The starting design was an antibody Fv directed at ParE, the toxin of the bacterial parDE toxin-antitoxin system.

Target: MGSENRIFTVVISEEAAQMLVSHARFLAQVSEAAAARLIEDFQSMAKSLEQFPERNPSLIDPLITPGKYRKLLLERYLLIYQIKGSVVCMDAIVNTRQNYGWLL

Starting design: VH: EVQLVQSGAEVKKPGESLKISCKGSGYDFEFLETGWVRQMPGKGLEWMGDIIAAASQITYSEKFKVQVTISADKSISTAYLQWSSLKASDTAMYYCAREDFLGLRGDFTGIDYWGQGTLVTVSS VL: DIVMTQTPLSLSVTPGQPASISCRSSYSLVDFKGNTFLHWYLQKPGQSPQLLIYKLSNRASGVPDRFSGSGSGTDFTLKISRVEAEDVGVYYCSQDLFFPVTFGQGTKVEIK

A model of the two together, with the target as the first chain:
């Protein structure tokens, strides 16, 4: 028997949504095109997690419980998410130079 | 024209403080990172950290985090690298560097402009 | 930290002959969109470093087409098709996808 193609529901936390808006607003001060690209890339990234969300590596950080979070890197942004049953919970969207352990 | 102009060479003794500067011109200084790179005599390049003045965001390489202070004054488009107590092992060339970490100029080019360097010599 | 390893560390080349420098990263430098965040810098004698190649294979403004970059997610190559006297210096690979930015050890290129 081959493996099943599971479809996951992807949700974004209020905190992660606010982080995305904050990043986009910062970019828009200089480049509305860069802000638009971030939003489009985020939507594509969120869509990609509907299948095979386990493919991405675990987040390893001294302030974070081992194995709790996974990460997906998009240019300069790191999506931090959990898999809970059939749901992917997008918990944070940070630039890769932020110290994000205390935010989680 | 994009330029990064650094303060002049310094000769110091161990234990003295020092603040060197990097003035950026010809671009949106406050929205692009200014990084610092150390090159010890005869050695390679070491990224020390950077600052984006508009966000007051300072990032340090762990190796340098307690060794130096990075700051900026966006009103004069100037970044700073500062030691509270120099050591002989701080003898090196220090470059400032323009980064566009967030791709605000449309692409991710790494460090596309470098300052001329500030030689810091620390000896008894 | 992502370790960047260059080979060779020193290279003597007859003018007009090709040169090749290898760089290896300890982790893939490829993001979700397929961008490879590997850059090459040249530091000529007595000068500041200058950007040569960005994102694997893109030549910086003013860089001659005899310079080319290629590679995979962890193994990278800078090629100079015909070395000229002005190409003398130390070549560094670098990654800036992960914190902190890291450089290779450098490859010194000299003319025989």

Every structure and binding outcome described here was computed, not measured. Residues are numbered sequentially along each chain, with the antibody's marked VH or VL.

The VH loops lay against a target helix bearing Phe26, Leu27 and Val30, while VL CDR-L1 ran beside the target strand around Leu73. Acidic antibody side chains paired with two arginines in target loops, Arg76 and Arg97. This design was the first reference, meaning the best so far, on which the next substitution was made.

## Design 1: VH Asp50→Gln

VH Asp50, in CDR-H2, formed a salt bridge with target Arg97. With glutamine, predicted binding was essentially unchanged, and the reference kept aspartate. Gln50 only grazed Arg97, but a new backbone hydrogen bond from VH Gly103 to target Arg37 may have offset the loss.

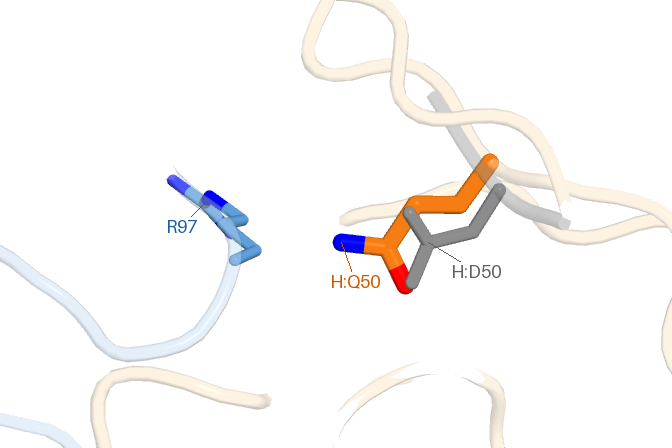
VH Asp50→Gln beside target Arg97, with the old side chain gray, the new one orange and the target blue. Dashes in these pictures mark polar contacts in a single prediction; only those that persist from model to model count as bonds in the text.

## Design 2: VL Asp96→His

In CDR-L3, VL Asp96 held target Arg76 through a salt bridge and a backbone hydrogen bond. Histidine reduced predicted binding. The design had no reliable modelled pose, but a bulkier, mostly neutral ring is probably a poor partner for arginine.

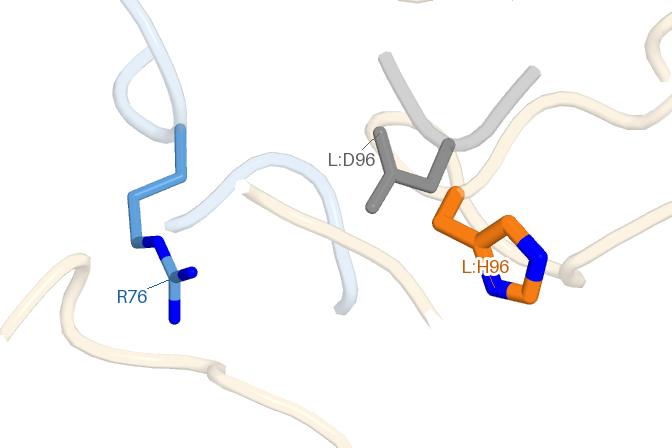
VL Asp96→His beside target Arg76.

## Design 3: VH Phe108→Tyr

VH Phe108, in CDR-H3, rested against target Glu75 and Arg76. The tyrosine design was predicted to bind more weakly. Its placement was uncertain, so no contacts could explain the cost of the added hydroxyl.

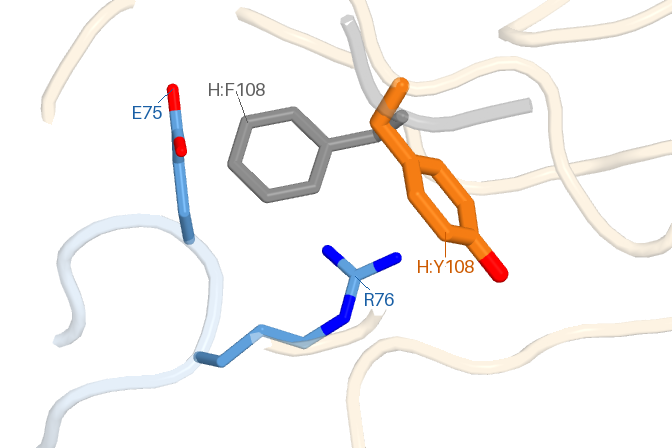
VH Phe108→Tyr with target Glu75 and Arg76.

## Design 4: VH Phe31→Arg

VH Phe31, in CDR-H1, lay against target Gln29 and Val30. Arginine greatly improved predicted binding, and this design became the reference.

Arg31 still touched Val30 and also hydrogen-bonded to its backbone. Carbonyls near a helix end often lack partners, which may explain the advantage of a long, positively charged donor. Elsewhere, VH Ile52 gained contact with target Val30, VH Gln57 with target Phe26, and VH Gly103 with target Arg37.

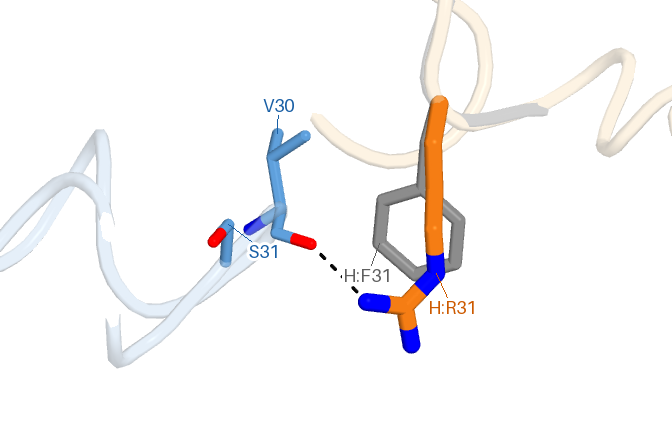
VH Phe31→Arg near target Val30 and Ser31, with the old binder overlaid on the new pose.

## Design 5: VH Leu104→Met

In the new reference, VH Leu104 of CDR-H3 touched target Val30 and Ser31. Methionine was predicted to stabilize the complex and was carried forward. It touched the same residues, while contacts elsewhere were both gained and lost. Its flexible, unbranched chain may have fitted more easily, though the contacts gave no clear reason.

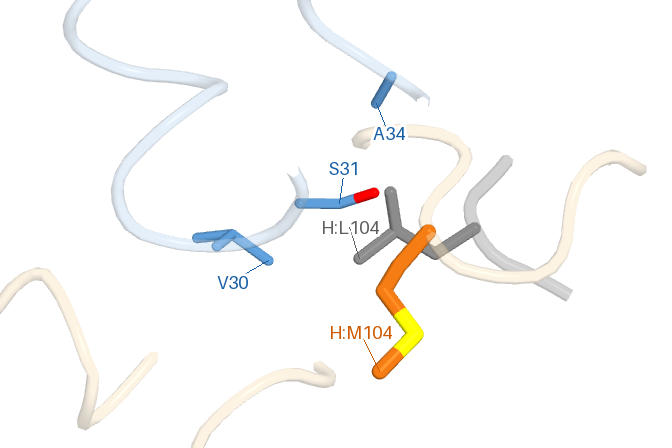
VH Leu104→Met with target Val30, Ser31 and Ala34.

## Design 6: VL Asp31→Lys

VL Asp31, in CDR-L1, sat against target Leu73 and Glu75, hydrogen-bonding to the Glu75 backbone despite their like charges. Lysine sharply reduced predicted binding, and no dependable pose emerged. A short hydrogen-bond acceptor may have mattered more here than a charge opposite to that of Glu75.

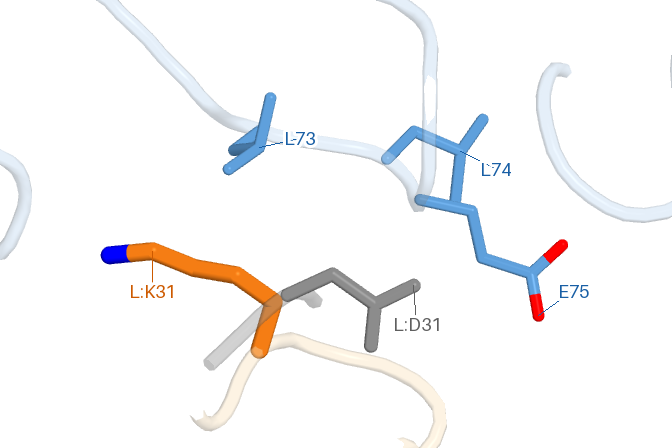
VL Asp31→Lys with target Leu73, Leu74 and Glu75.

## Design 7: VL Asp31→Trp

The same aspartate, beside target Leu73 and Glu75, was next replaced by tryptophan. This design was predicted to bind far more weakly and could not be placed with confidence. Like lysine, tryptophan is larger and lacks a side-chain acceptor, so it probably forfeited the bond to the target backbone.

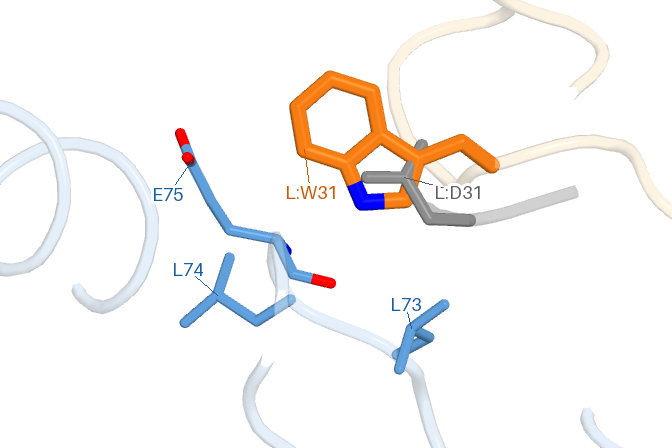
VL Asp31→Trp with target Leu73, Leu74 and Glu75.

## Design 8: VL Phe98→Gly

VL Phe98, in CDR-L3, nestled among target Leu73, Thr96, Tyr100 and Leu104. Glycine was predicted to destabilize the complex. It merely brushed target Leu103, and VL Phe99 lost its backbone hydrogen bond to target Tyr100. Removing the ring likely left a largely hydrophobic patch uncovered.

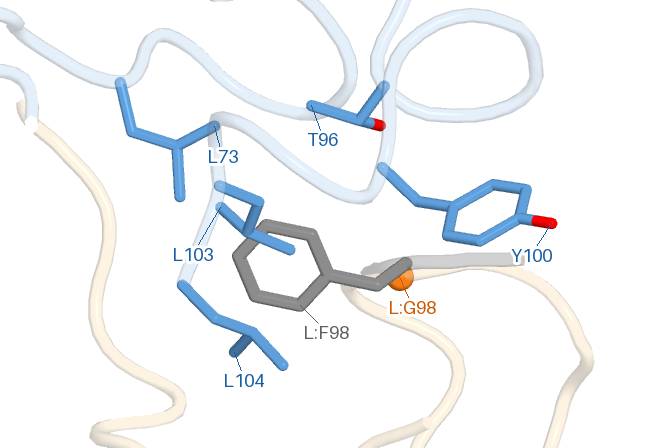
VL Phe98→Gly with target Leu73, Thr96, Tyr100, Leu103 and Leu104.

## Design 9: VL Tyr27→Gln

VL Tyr27, in CDR-L1, hydrogen-bonded to target Lys71 and leaned on target Leu104. Predicted binding was reduced with glutamine, which made no lasting target contact. VL Phe98 also slipped from target Tyr100 and Leu104. Glutamine can hydrogen-bond, but apparently lacked the reach and shape of tyrosine.

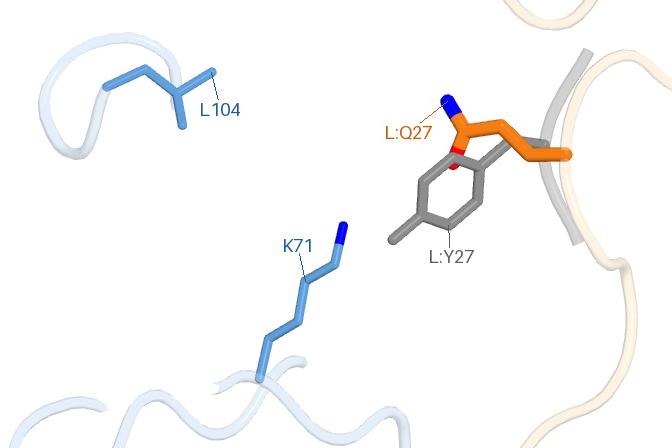
VL Tyr27→Gln with target Lys71 and Leu104.

## Design 10: VH Arg31→Phe

This substitution returned VH Arg31, bonded to the backbone of target Val30, to phenylalanine. Predicted binding was greatly reduced. The ring met target Gln29 and Val30 without a hydrogen bond, and neighbouring VH contacts rearranged, supporting the idea that this site favors a donor.

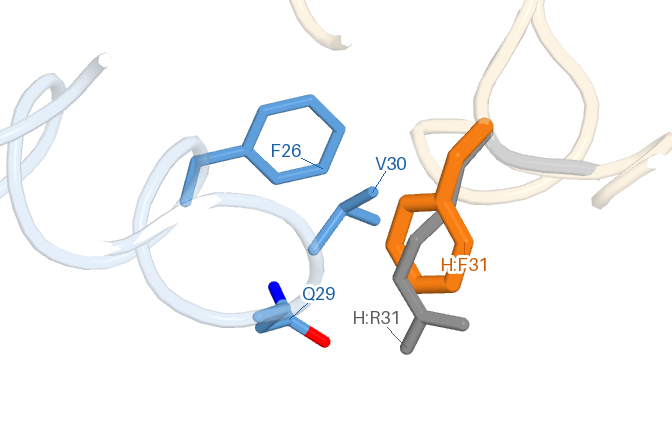
VH Arg31→Phe near target Phe26, Gln29 and Val30, with the old binder overlaid on the new pose.

## Design 11: VL Phe32→Ser

VL Phe32, in CDR-L1, contacted target Ser44, Met45, Ser48, Leu72 and Leu74, while its backbone paired with that of Leu73. The serine design was predicted to bind more weakly. Serine kept the pairing and added a hydrogen bond to the Leu73 backbone, but packed only against Leu72. That bond probably could not replace a ring spanning helix and strand.

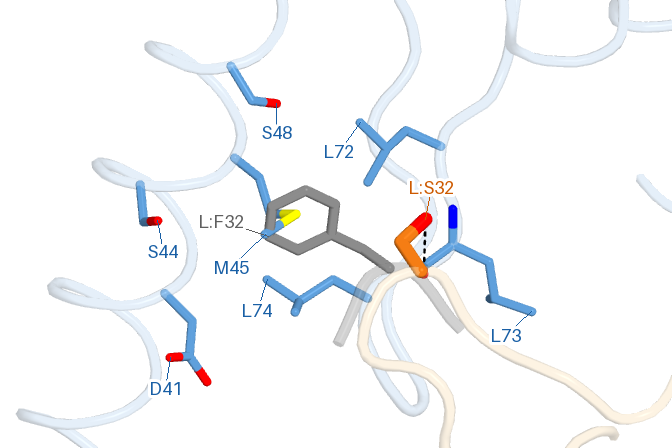
VL Phe32→Ser with target residues including Met45, Leu72, Leu73 and Leu74.

## Design 12: VL Phe99→Ile

VL Phe99, in CDR-L3, lay against target Arg76 and Arg97, and its backbone hydrogen-bonded to target Tyr100. Isoleucine reduced predicted binding, retaining only the Arg97 contact. A flat aromatic face likely suited these arginines better than a branched aliphatic chain.

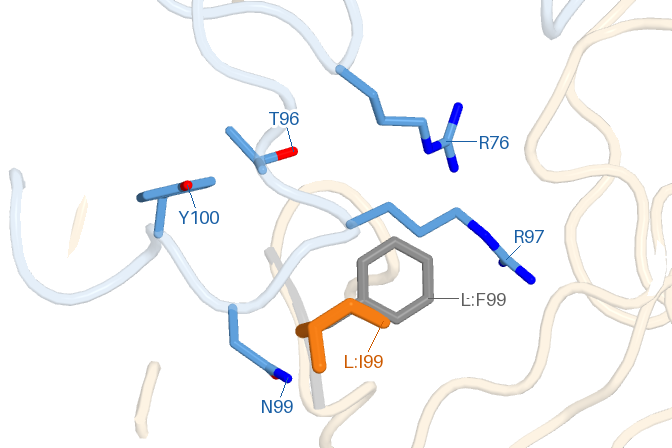
VL Phe99→Ile with target residues including Arg76, Arg97 and Tyr100.

## Design 13: VL Phe32→Asn

Asparagine replaced the VL Phe32 ring that reached from target Met45 to Leu72 and Leu74. The substitution was predicted to destabilize the complex. Asn32 stayed on the strand and hydrogen-bonded to target Asn56 and the Leu73 backbone, but lost the helix contacts. As with serine, extra polar bonds seemed a poor trade for hydrophobic packing.

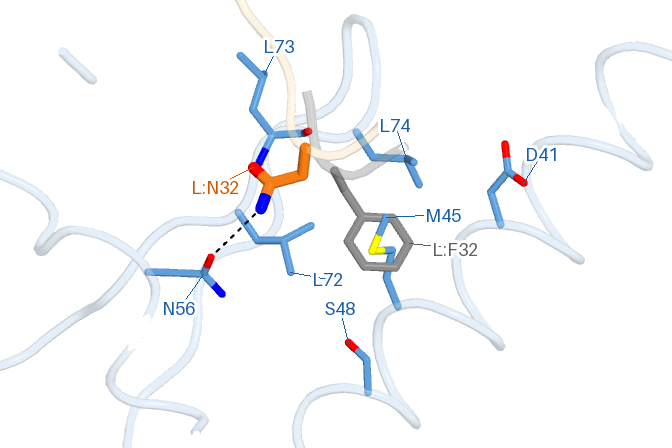
VL Phe32→Asn with target residues including Met45, Asn56, Leu72 and Leu73.

## Design 14: VL Asp96→Tyr

VL Asp96, still salt-bridged to target Arg76, was changed to tyrosine. Predicted binding was strongly reduced, and the pose was unresolved. Together with the histidine result, this suggested that Arg76 favors a small acidic partner over a ring.

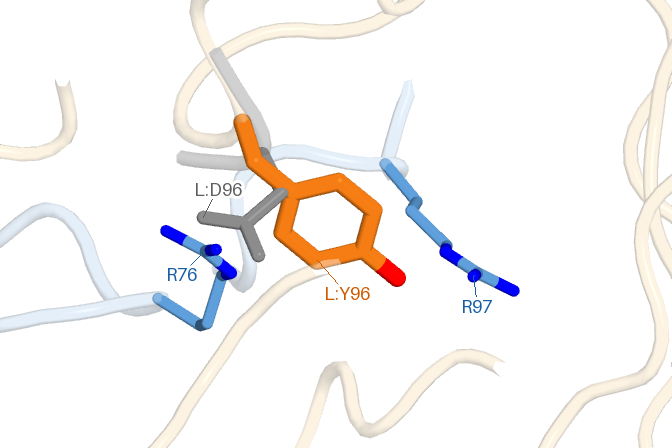
VL Asp96→Tyr with target Arg76 and Arg97.

## Design 15: VH Asp50→Glu

Glutamate lengthened VH Asp50, a salt-bridge partner of target Arg97, while preserving its charge. The design was predicted to bind much more weakly. Glu50 hardly met Arg97, which also lost its salt bridge to VH Glu33 and its hydrogen bond to VH Thr59.

Glutamine had given up the Asp50 bridge with little effect, albeit in an earlier reference. The damage here may therefore have come from disturbing the wider network around Arg97.

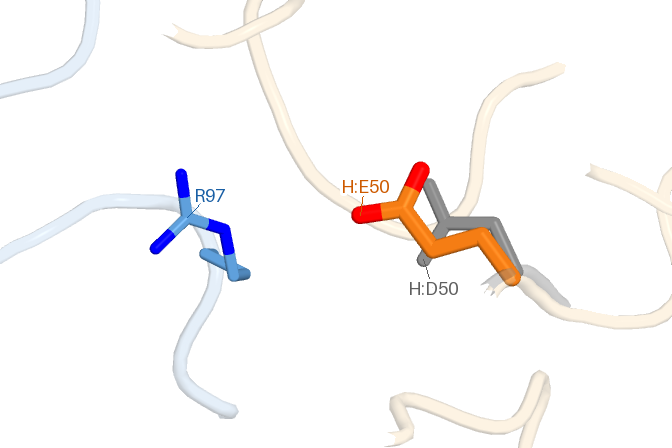
VH Asp50→Glu beside target Arg97.

## Design 16: VL Tyr27→Trp

VL Tyr27, which touched target Lys71 and Leu104, was exchanged for tryptophan. Predicted binding was reduced. The larger ring kept the Leu104 contact but, like glutamine, missed the hydrogen bond to Lys71, suggesting a role for the tyrosine hydroxyl.

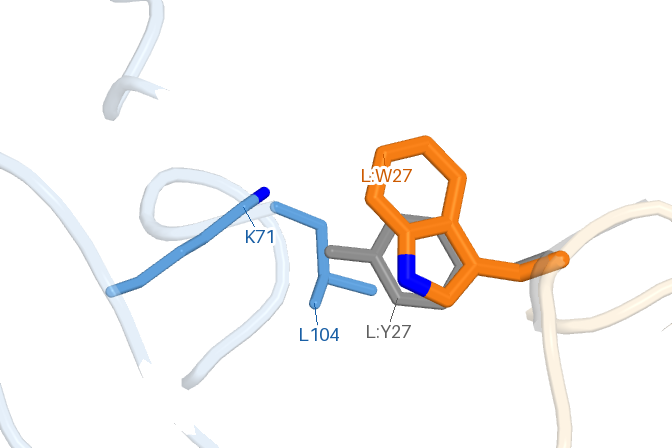
VL Tyr27→Trp with target Lys71 and Leu104.

## Design 17: VL Asp31→Tyr

Tyrosine took the place of VL Asp31 against target Leu73 and the Glu75 backbone. It was predicted to destabilize the complex severely, leaving no trustworthy pose. As with lysine and tryptophan, the site probably could not accommodate a large side chain in place of a compact acceptor.

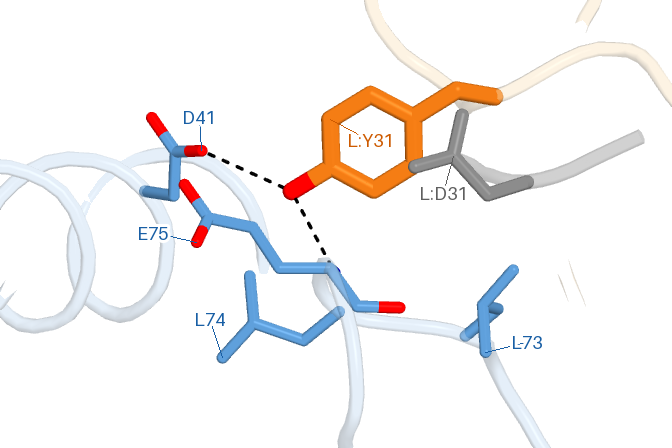
VL Asp31→Tyr with target Asp41, Leu73, Leu74 and Glu75.

## Design 18: VH Gly106→Glu

VH Gly106, in CDR-H3, had no consistent contact with the target. With glutamate, the design was predicted to bind more tightly and became the reference. Glu106 lay against target Arg37, where opposite charges may have helped, although no salt bridge was modelled. VH Thr109 gained a hydrogen bond to target Arg76, while VH Met104 and VH Phe108 lost their target contacts.

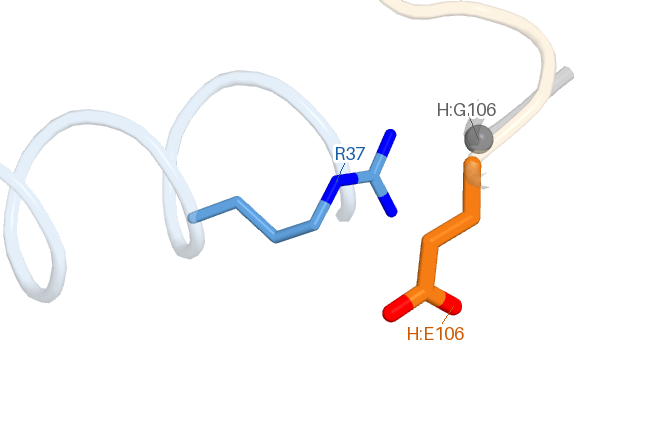
VH Gly106→Glu beside target Arg37.

## What the predictions favor

Design 18 was the best overall. It carried VH Phe31→Arg, VH Leu104→Met and VH Gly106→Glu, had a confidently modelled interface, and was predicted to bind far more tightly than the start.

Final design: VH: EVQLVQSGAEVKKPGESLKISCKGSGYDFERLETGWVRQMPGKGLEWMGDIIAAASQITYSEKFKVQVTISADKSISTAYLQWSSLKASDTAMYYCAREDFLGMREDFTGIDYWGQGTLVTVSS VL: DIVMTQTPLSLSVTPGQPASISCRSSYSLVDFKGNTFLHWYLQKPGQSPQLLIYKLSNRASGVPDRFSGSGSGTDFTLKISRVEAEDVGVYYCSQDLFFPVTFGQGTKVEIK

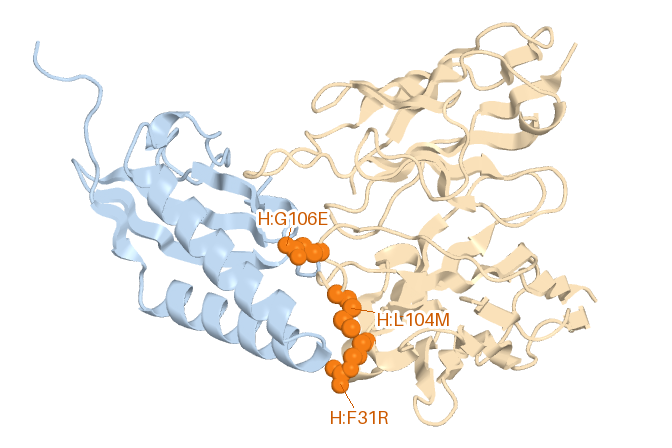
The final complex, with the target pale blue, the binder pale orange and side chains that differ from the start as orange spheres.

On VH, the predictions favor a long hydrogen-bond donor, Arg31, at the backbone of target Val30, and Glu106 beside target Arg37. They also prefer methionine to leucine at VH 104, for less clear reasons. Short acidic side chains suit the target's loop arginines, with VH Asp50 in the network around Arg97 and VL Asp96 at Arg76.

On VL, they favor compact Asp31 at the backbone of target Glu75, along with a set of aromatics: Tyr27 reaching target Lys71, Phe32 between helix and strand, Phe98 on the patch around target Leu73, and Phe99 against the arginines. They disfavor trading those rings for smaller side chains, even ones that add hydrogen bonds, and enlarging VL Tyr27 to tryptophan or VH Phe108 to tyrosine. Above all, they argue against bulk at VL 31 or VL 96, a longer acid at VH 50, and phenylalanine at VH 31.